# A minibinder against a bacterial DUF7768 domain

The binder covers a patch formed by two helices and their neighbouring loops on a bacterial DUF7768 domain-containing protein. The helices present leucine, methionine, isoleucine and tyrosine side chains, with charged and polar residues around them.

Target sequence: MKPVYIAHPLRGNVDKNIESITAICEEIHEQGEVIPFSPIHAFGFVNPVGDQTLVMKYCLMLLLKAEELWVYGDWQQSEGCCIEVGYARSAGIPIKFMGGMMS

Starting binder: MSKKERIKRKLFEAFEMMLEALKSGEASKEYLARIIEELIKNPTPEEKRALKNFFKSLLKAFKNSNGRELFKVSDERRKEMLELFKKIIKILEQ

This is the structural model for those sequences.
Amino acid sequence: MKPVYIAHPLRGNVDKNIESITAICEEIHEQGEVIPFSPIHAFGFVNPVGDQTLVMKYCLMLLLKAEELWVYGDWQQSEGCCIEVGYARSAGIPIKFMGGMMS
Amino acid sequence: MSKKERIKRKLFEAFEMMLEALKSGEASKEYLARIIEELIKNPTPEEKRALKNFFKSLLKAFKNSNGRELFKVSDERRKEMLELFKKIIKILEQ
């Protein structure tokens, strides 16, 4: 079962974004085909509206170990998602642009 | 170490150096000299292309982060970083 890094916007409407990525990860888990890693859930103890410099470093270190990057939501408007996508493209990590998979 | 793993490591090193520049207050000129010396001295063609593409992605990400900025830095520092990315990309194109 391959590890998959789940990228989703957080900043903006934080509560709505967390609801969205939580539902997405629940569906992925129910399918049971990949190991979903959500940095939003993993680092939920960090203030989402504060400085995210160190969290972003952690995220890229973990993305290095993922076999794929799956991208959800309005990622082009998210600085964090754009960095993750840019890193994966440059590093040759396969990317899937999934949209907002809720159901 | 495989060629893919070397590229992943170089890209991560580039990201770490960017983060240091954001936090240190180091002048853009000194940071650029260090980037040139440490990251882009004698790269393979694949490494050069990957670094260039990554800095282009960083440039795009920093330009489009209106109102939802991930890195809490002054507008002045953000402008400095954008100019730094442009200079690095230009060097990598040579």
């Amino acid at each position: 079962m391959k590890p998959v890094y789940i990228a989703h916007p957080l900043r903006g409407n934080v509560d709505k974004n967390i609801e969205s990525i939580t539902a997405i990860c629940e569906e992925i888990h129910e399918q049971g085909e990949v190991i979903p890693f959500s940095p939003i859930h993993a680092f939920g103890f960090v203030n989402p509206v504060g400085d995210q410099t160190l969290v972003m470093k952690y995220c890229l270190m973990l993305l290095l170990k993922a076999e794929e990057l799956w991208v959800y939501g309005d990622w082009q408007q998210s600085e964090g998602c754009c960095i993750e996508v840019g890193y994966a493209r440059s590093a040759g990590i396969p990317i899937k642009f999934m949209g907002g998979m809720m159901s | 170490m495989s060629k893919k793993e070397r590229i992943k490591r170089k890209l991560f090193e580039a990201f770490e150096m960017m983060l240091e520049a954001l936090k240190s207050g180091e002048a853009s000129k000194e940071y650029l000299a260090r980037i040139i010396e440490e990251l882009i001295k004698n790269p393979t063609p694949e490494e050069k292309r990957a670094l260039k593409n990554f800095f282009k992605s960083l440039l795009k990400a920093f330009k489009n982060s209106n109102g939802r900025e991930l890195f809490k830095v002054s507008d002045e520092r953000r402008k400095e970083m954008l100019e730094l990315f442009k200079k690095i990309i230009k060097i990598l194109e040579q």

All structures and binding outcomes here are computed by a model rather than measured. Each mutant is made from the best binder so far, called the incumbent, and is compared with it. Mutations carry forward only when a mutant becomes the incumbent.

## Aromatic side chains across the interface

Mutating phenylalanine 62 to alanine, in binder helix 3, reduces predicted target engagement. The ring only grazes target Glu79, and alanine makes no steady contact. So small a loss explains little, and the ring may instead support the binder's own fold.

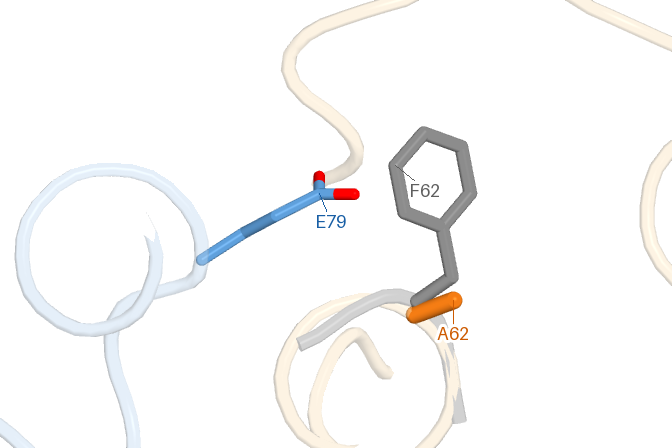
Phenylalanine 62 to alanine near target Glu79, with the old side chain gray, the new one orange and target residues blue. Throughout, dashed lines are the polar contacts of just the one model drawn; a bond that most other predictions lack is treated as absent in the text.

The model estimates that phenylalanine 62 to leucine, together with phenylalanine 71 to tyrosine in helix 4, greatly diminishes binding. Leu62 has no steady target contact. Binder Phe71 rests on target Thr53, Met56 and Ile83, whereas tyrosine keeps only Ile83 and picks up Glu79. The hydroxyl may displace the ring from its nonpolar seat, although either mutation could be responsible.

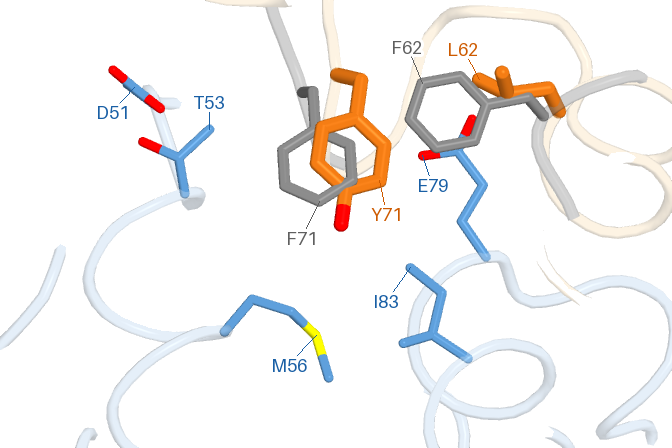
Phenylalanine 71 to tyrosine and phenylalanine 62 to leucine, with target Thr53, Met56, Glu79 and Ile83.

The next mutant combines phenylalanine 12 to tryptophan, in helix 1, with arginine 68 to aspartate, in helix 4. Predicted binding is diminished. Tryptophan keeps the old ring's contacts with target Lys57, Leu60 and Met61. Aspartate turns a like-charge contact with target Arg11 into a salt bridge and hydrogen-bonds to Ser78 and the Glu79 backbone. However, binder Lys8, Phe15 and Glu16 all lose contacts, so local gains may come at the expense of helix 1's fit.

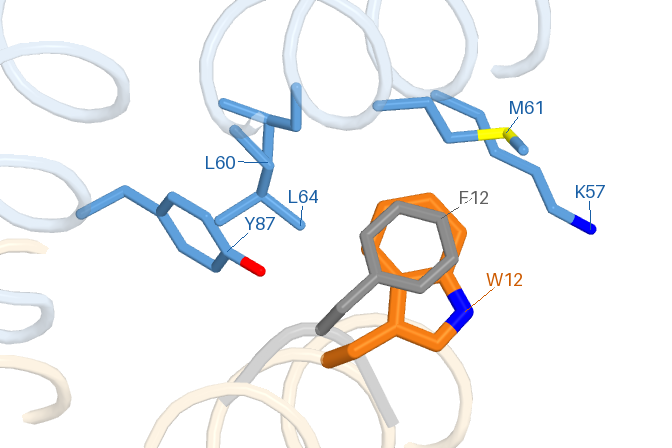
Phenylalanine 12 to tryptophan beside target Lys57, Leu60 and Met61.

For phenylalanine 15 to serine in helix 1, with leucine 58 to isoleucine in helix 3, predicted binding is sharply down. Binder Phe15 spans target Met56, Lys57, Leu60 and Ile83, while serine merely brushes Leu60 and Tyr87. Isoleucine preserves the leucine's contact with target Ile83. An unfilled hydrophobic space at position 15 is the likelier cause, though the pair does not isolate it.

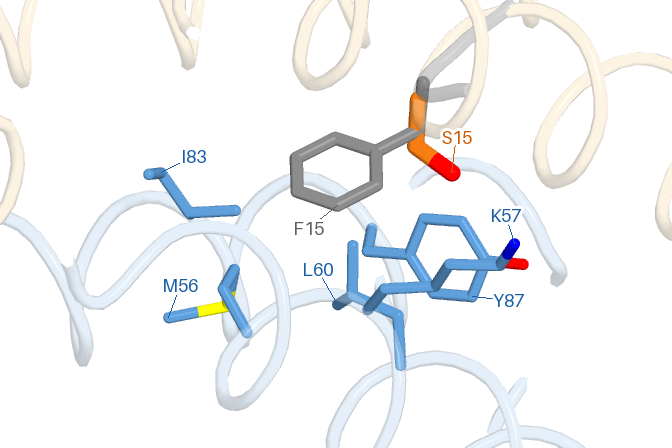
Phenylalanine 15 to serine among target Met56, Lys57, Leu60 and Ile83.

Changing phenylalanine 71 to glutamine reduces modelled engagement. The ring's packing against target Thr53, Met56 and Ile83 gives way to faint contact with Asp51 and Thr53. Like tyrosine, glutamine adds a polar group and loses Met56, suggesting that this site suits a wholly nonpolar side chain.

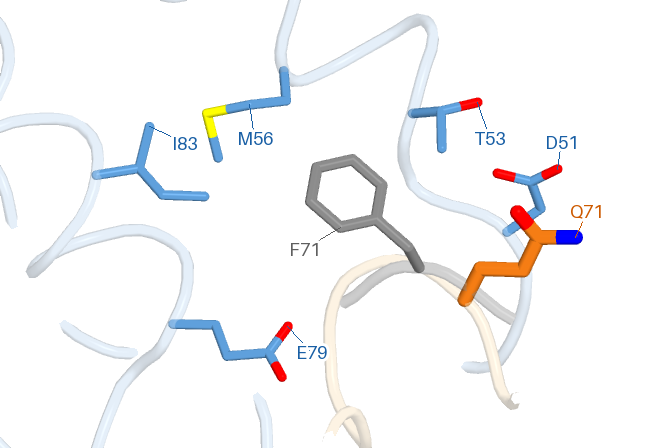
Phenylalanine 71 to glutamine near target Asp51, Thr53, Met56 and Ile83.

## Helix 1 and the adjoining face of helix 3

By the model's estimate, lysine 8 to methionine, in helix 1, weakens binding. Methionine retains the lysine's contact with target Leu64 and its backbone hydrogen bond to Tyr87, and adds packing on Tyr87, Ala91 and Ile93. Across the interface, however, binder Leu70 loses its backbone hydrogen bond with target Gln52, and binder Lys72 leaves target Gly50. A small shift of the whole binder may outweigh the extra packing.

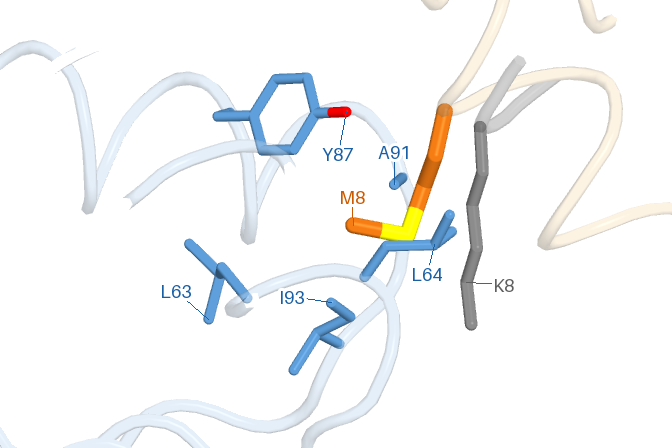
Lysine 8 to methionine beside target Leu64, Tyr87, Ala91 and Ile93.

Farther along helix 1 comes leucine 19 to phenylalanine, which greatly diminishes predicted binding. Leucine touches target Thr53 and Lys57, but the ring keeps only Thr53, and binder Phe71 loses target Met56. The larger side chain may crowd this end of the interface.

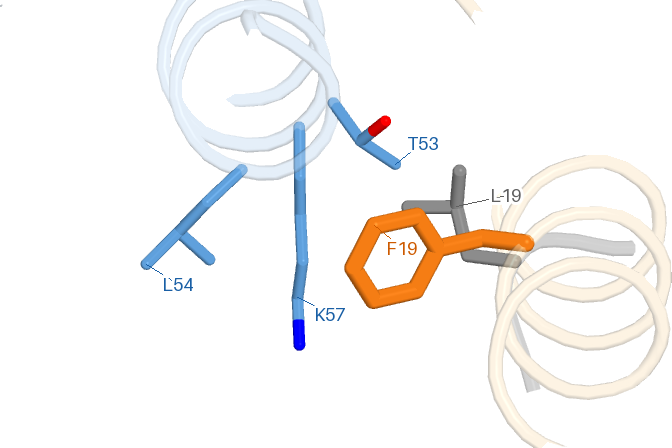
Leucine 19 to phenylalanine beside target Thr53 and Lys57.

With phenylalanine 15 to methionine and leucine 19 to tryptophan together, computed binding falls steeply. Methionine keeps target Lys57 and Leu60 and gains Met61, but gives up Met56 and Ile83. Tryptophan extends to target Met56 and Leu60 and hydrogen-bonds to the Thr53 backbone, while binder Phe12 loses target Leu60. Bulk at position 19 may again disturb its neighbours, although the loss of the ring at 15 could also contribute.

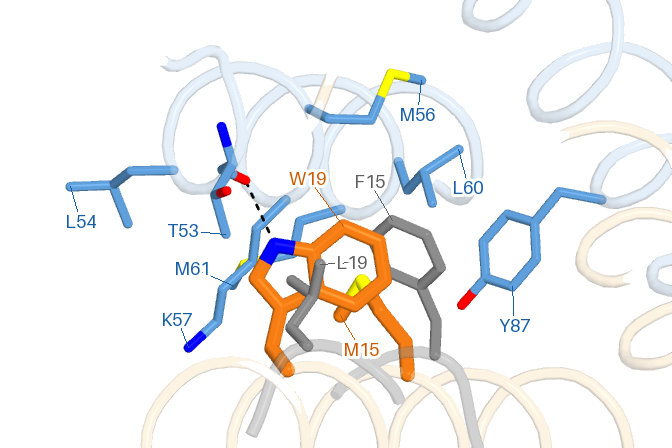
Phenylalanine 15 to methionine and leucine 19 to tryptophan, with target Thr53, Met56, Lys57, Leu60 and Met61.

Mutating phenylalanine 54 to tyrosine, in helix 3, strongly reduces predicted engagement. Phenylalanine lies against target Gly86 and Tyr87. Tyrosine keeps Tyr87 and the backbone hydrogen bond to Ser90, but packs on Ser90 in place of Gly86, and binder Leu58 loses target Ile83. A glycine lets a ring approach a helix closely, and that fit may leave no room for a hydroxyl.

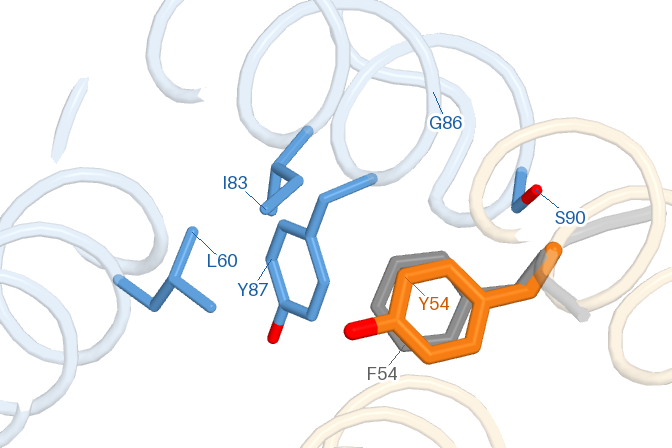
Phenylalanine 54 to tyrosine near target Ile83, Gly86, Tyr87 and Ser90.

The model estimates that arginine 9 to leucine, in helix 1, greatly boosts binding, and this mutant becomes the incumbent. Arginine has no steady target contact, and leucine only skims target Leu64. Binder Lys4 gains target Gly92, while binder Lys8 loses target Leu64. These changes hardly explain so large an effect. Leucine may steady a helix crowded with positive charges, or make a better neighbour for the target's nonpolar surface.

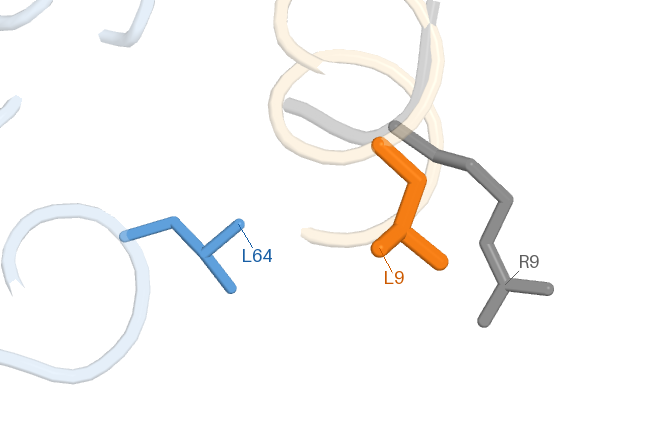
Arginine 9 to leucine near target Leu64.

On this Leu9 background, the next mutation is phenylalanine 15 to tyrosine. Predicted binding is diminished. The ring still contacts target Met56 and Leu60 but no longer Ile83. Serine, methionine and tyrosine all lose that contact, which suggests that phenylalanine is particularly suited to bridging the two target helices.

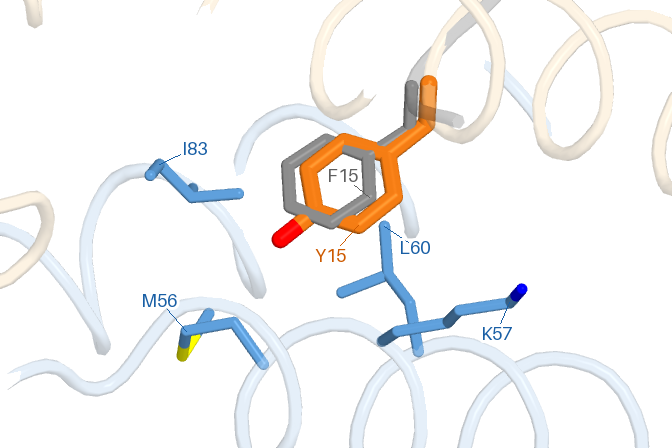
Phenylalanine 15 to tyrosine among target Met56, Leu60 and Ile83.

## Helices 3 and 4, their connecting loop and position 12

For asparagine 66 to serine, in helix 4, predicted binding is essentially flat, and the incumbent stays. Neither side chain contacts the target steadily, so this exchange of small polar residues probably matters little to the interface.

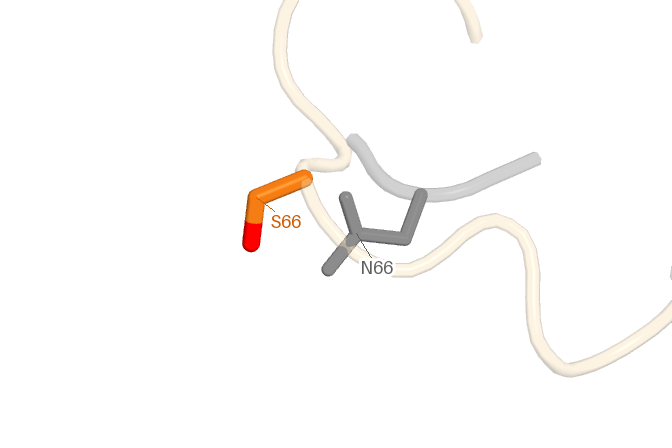
Asparagine 66 to serine, with the old binder laid onto the new pose and no target residue close enough to draw.

Combining phenylalanine 12 to glutamine with leucine 70 to arginine, in helix 4, greatly reduces modelled engagement. Binder Phe12 covers target Lys57, Leu60, Met61 and Leu64, whereas glutamine makes only glancing contacts. Arginine retains the leucine's backbone hydrogen bond with target Gln52 and its packing on Gln52 and Met56, but brings a positive charge close to target Arg11. Lost hydrophobic packing and charge repulsion are both plausible causes.

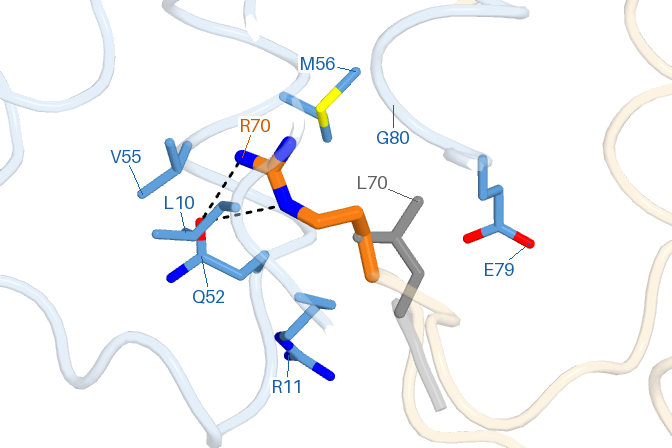
Leucine 70 to arginine near target Arg11, Gln52, Met56 and Glu79.

The model estimates that asparagine 64 to arginine, in the loop before helix 4, leaves binding about the same. Asparagine has no steady target contact, while arginine reaches the backbone of target Gln76. A hydrogen bond at the rim competes with water and may be worth little. The mutation is not kept.

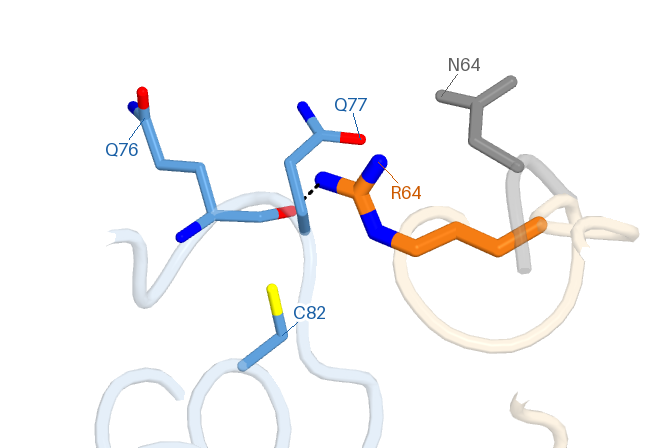
Asparagine 64 to arginine near target Gln76, Gln77 and Cys82.

Leucine 58 to glutamate, in helix 3, greatly diminishes predicted binding. Leucine packs against target Ile83, which glutamate scarcely reaches, and binder Phe54 also loses target Gly86. A carboxylate is probably costly in this nonpolar setting, where it would shed water without gaining a charged partner.

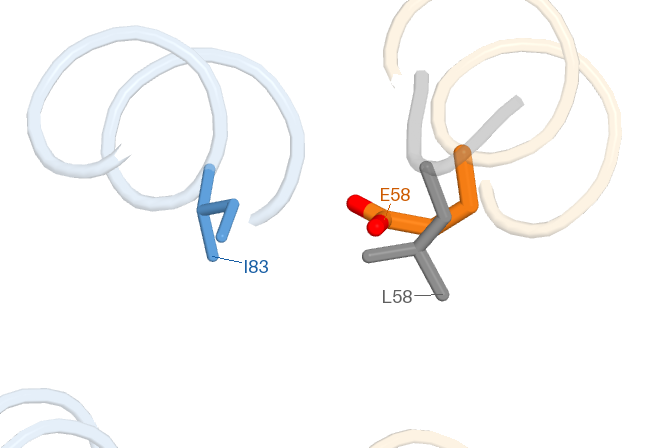
Leucine 58 to glutamate beside target Ile83.

With serine 57 to alanine in helix 3 and glycine 67 to alanine in helix 4, predicted binding is up, and this mutant becomes the incumbent. Ala57 sits against target Gly86 as the serine does, and Ala67 adds a light touch on target Glu79. Binder Asn64 now packs against and hydrogen-bonds to that glutamate, and binder Lys8 regains target Leu64. Alanine favors helices more than serine or glycine does, so both mutations may steady the binding face, but their contributions cannot be separated.

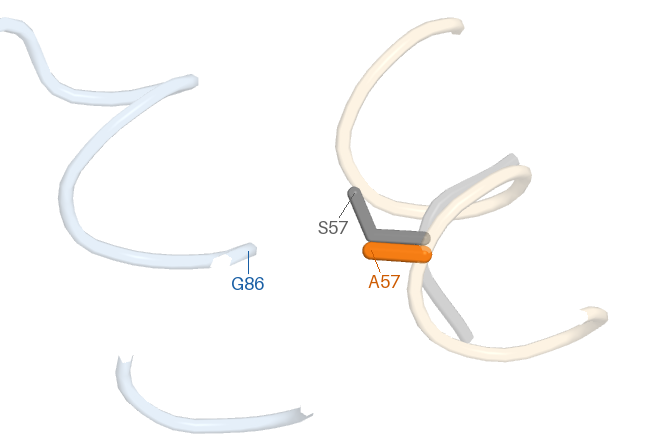
Serine 57 to alanine against target Gly86.

Pairing phenylalanine 12 to glutamine with asparagine 64 to histidine greatly reduces predicted engagement. Of the ring's packing partners, glutamine keeps only target Met61, though it adds a backbone hydrogen bond to target Tyr87. Histidine still touches target Glu79 but lacks the asparagine's hydrogen bond. Both Gln12 mutants fare much worse in the model, which points to the missing ring, although neither tests it alone.

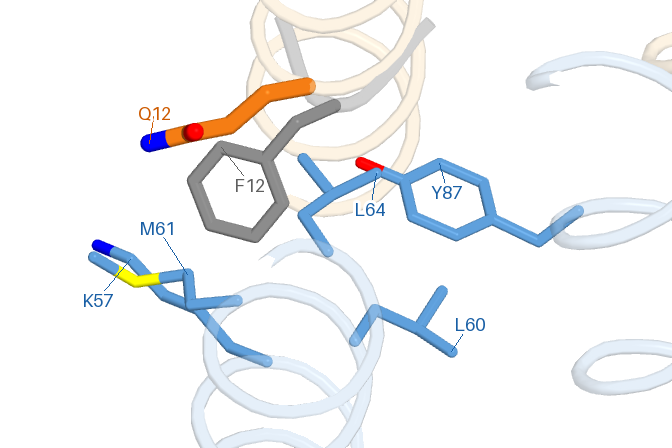
Phenylalanine 12 to glutamine near target Lys57, Leu60, Met61, Leu64 and Tyr87.

## The complete interface

The best design carries arginine 9 to leucine, serine 57 to alanine and glycine 67 to alanine. It is predicted to bind far better than the starting binder, and its interface is modelled with confidence.

Final binder: MSKKERIKLKLFEAFEMMLEALKSGEASKEYLARIIEELIKNPTPEEKRALKNFFKALLKAFKNSNARELFKVSDERRKEMLELFKKIIKILEQ

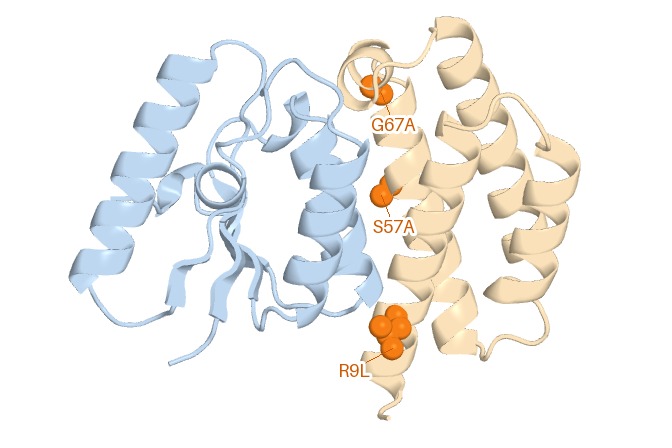
The whole final complex, with the target pale blue, the binder pale orange and the side chains that differ from the start as orange spheres.

The predictions favor a closely fitted nonpolar core. Binder Phe12, Phe15 and Phe71 cover target Met56, Leu60, Met61, Leu64 and Ile83, and binder Phe54 lies over target Gly86 and Tyr87. Leucine suits binder position 58 against target Ile83, and position 19 against target Thr53. Binder Leu11, never varied, covers target Tyr87, Ser90 and Ala91.

Around this core, the favored design keeps Lys8, a backbone hydrogen bond from Leu70 to target Gln52, and salt bridges from Glu16 and Lys23 to target Lys57 and Asp51. Its gains come at positions with little direct contact: leucine at 9, and alanines at 57 and 67 as a pair.

The predictions argue against adding hydroxyls to the core rings, replacing those rings with polar side chains, putting an aromatic residue at 19, placing a negative charge at 58, or trimming Phe62 to alanine. Extra contacts at one position are a poor guide when the rest of the interface loosens.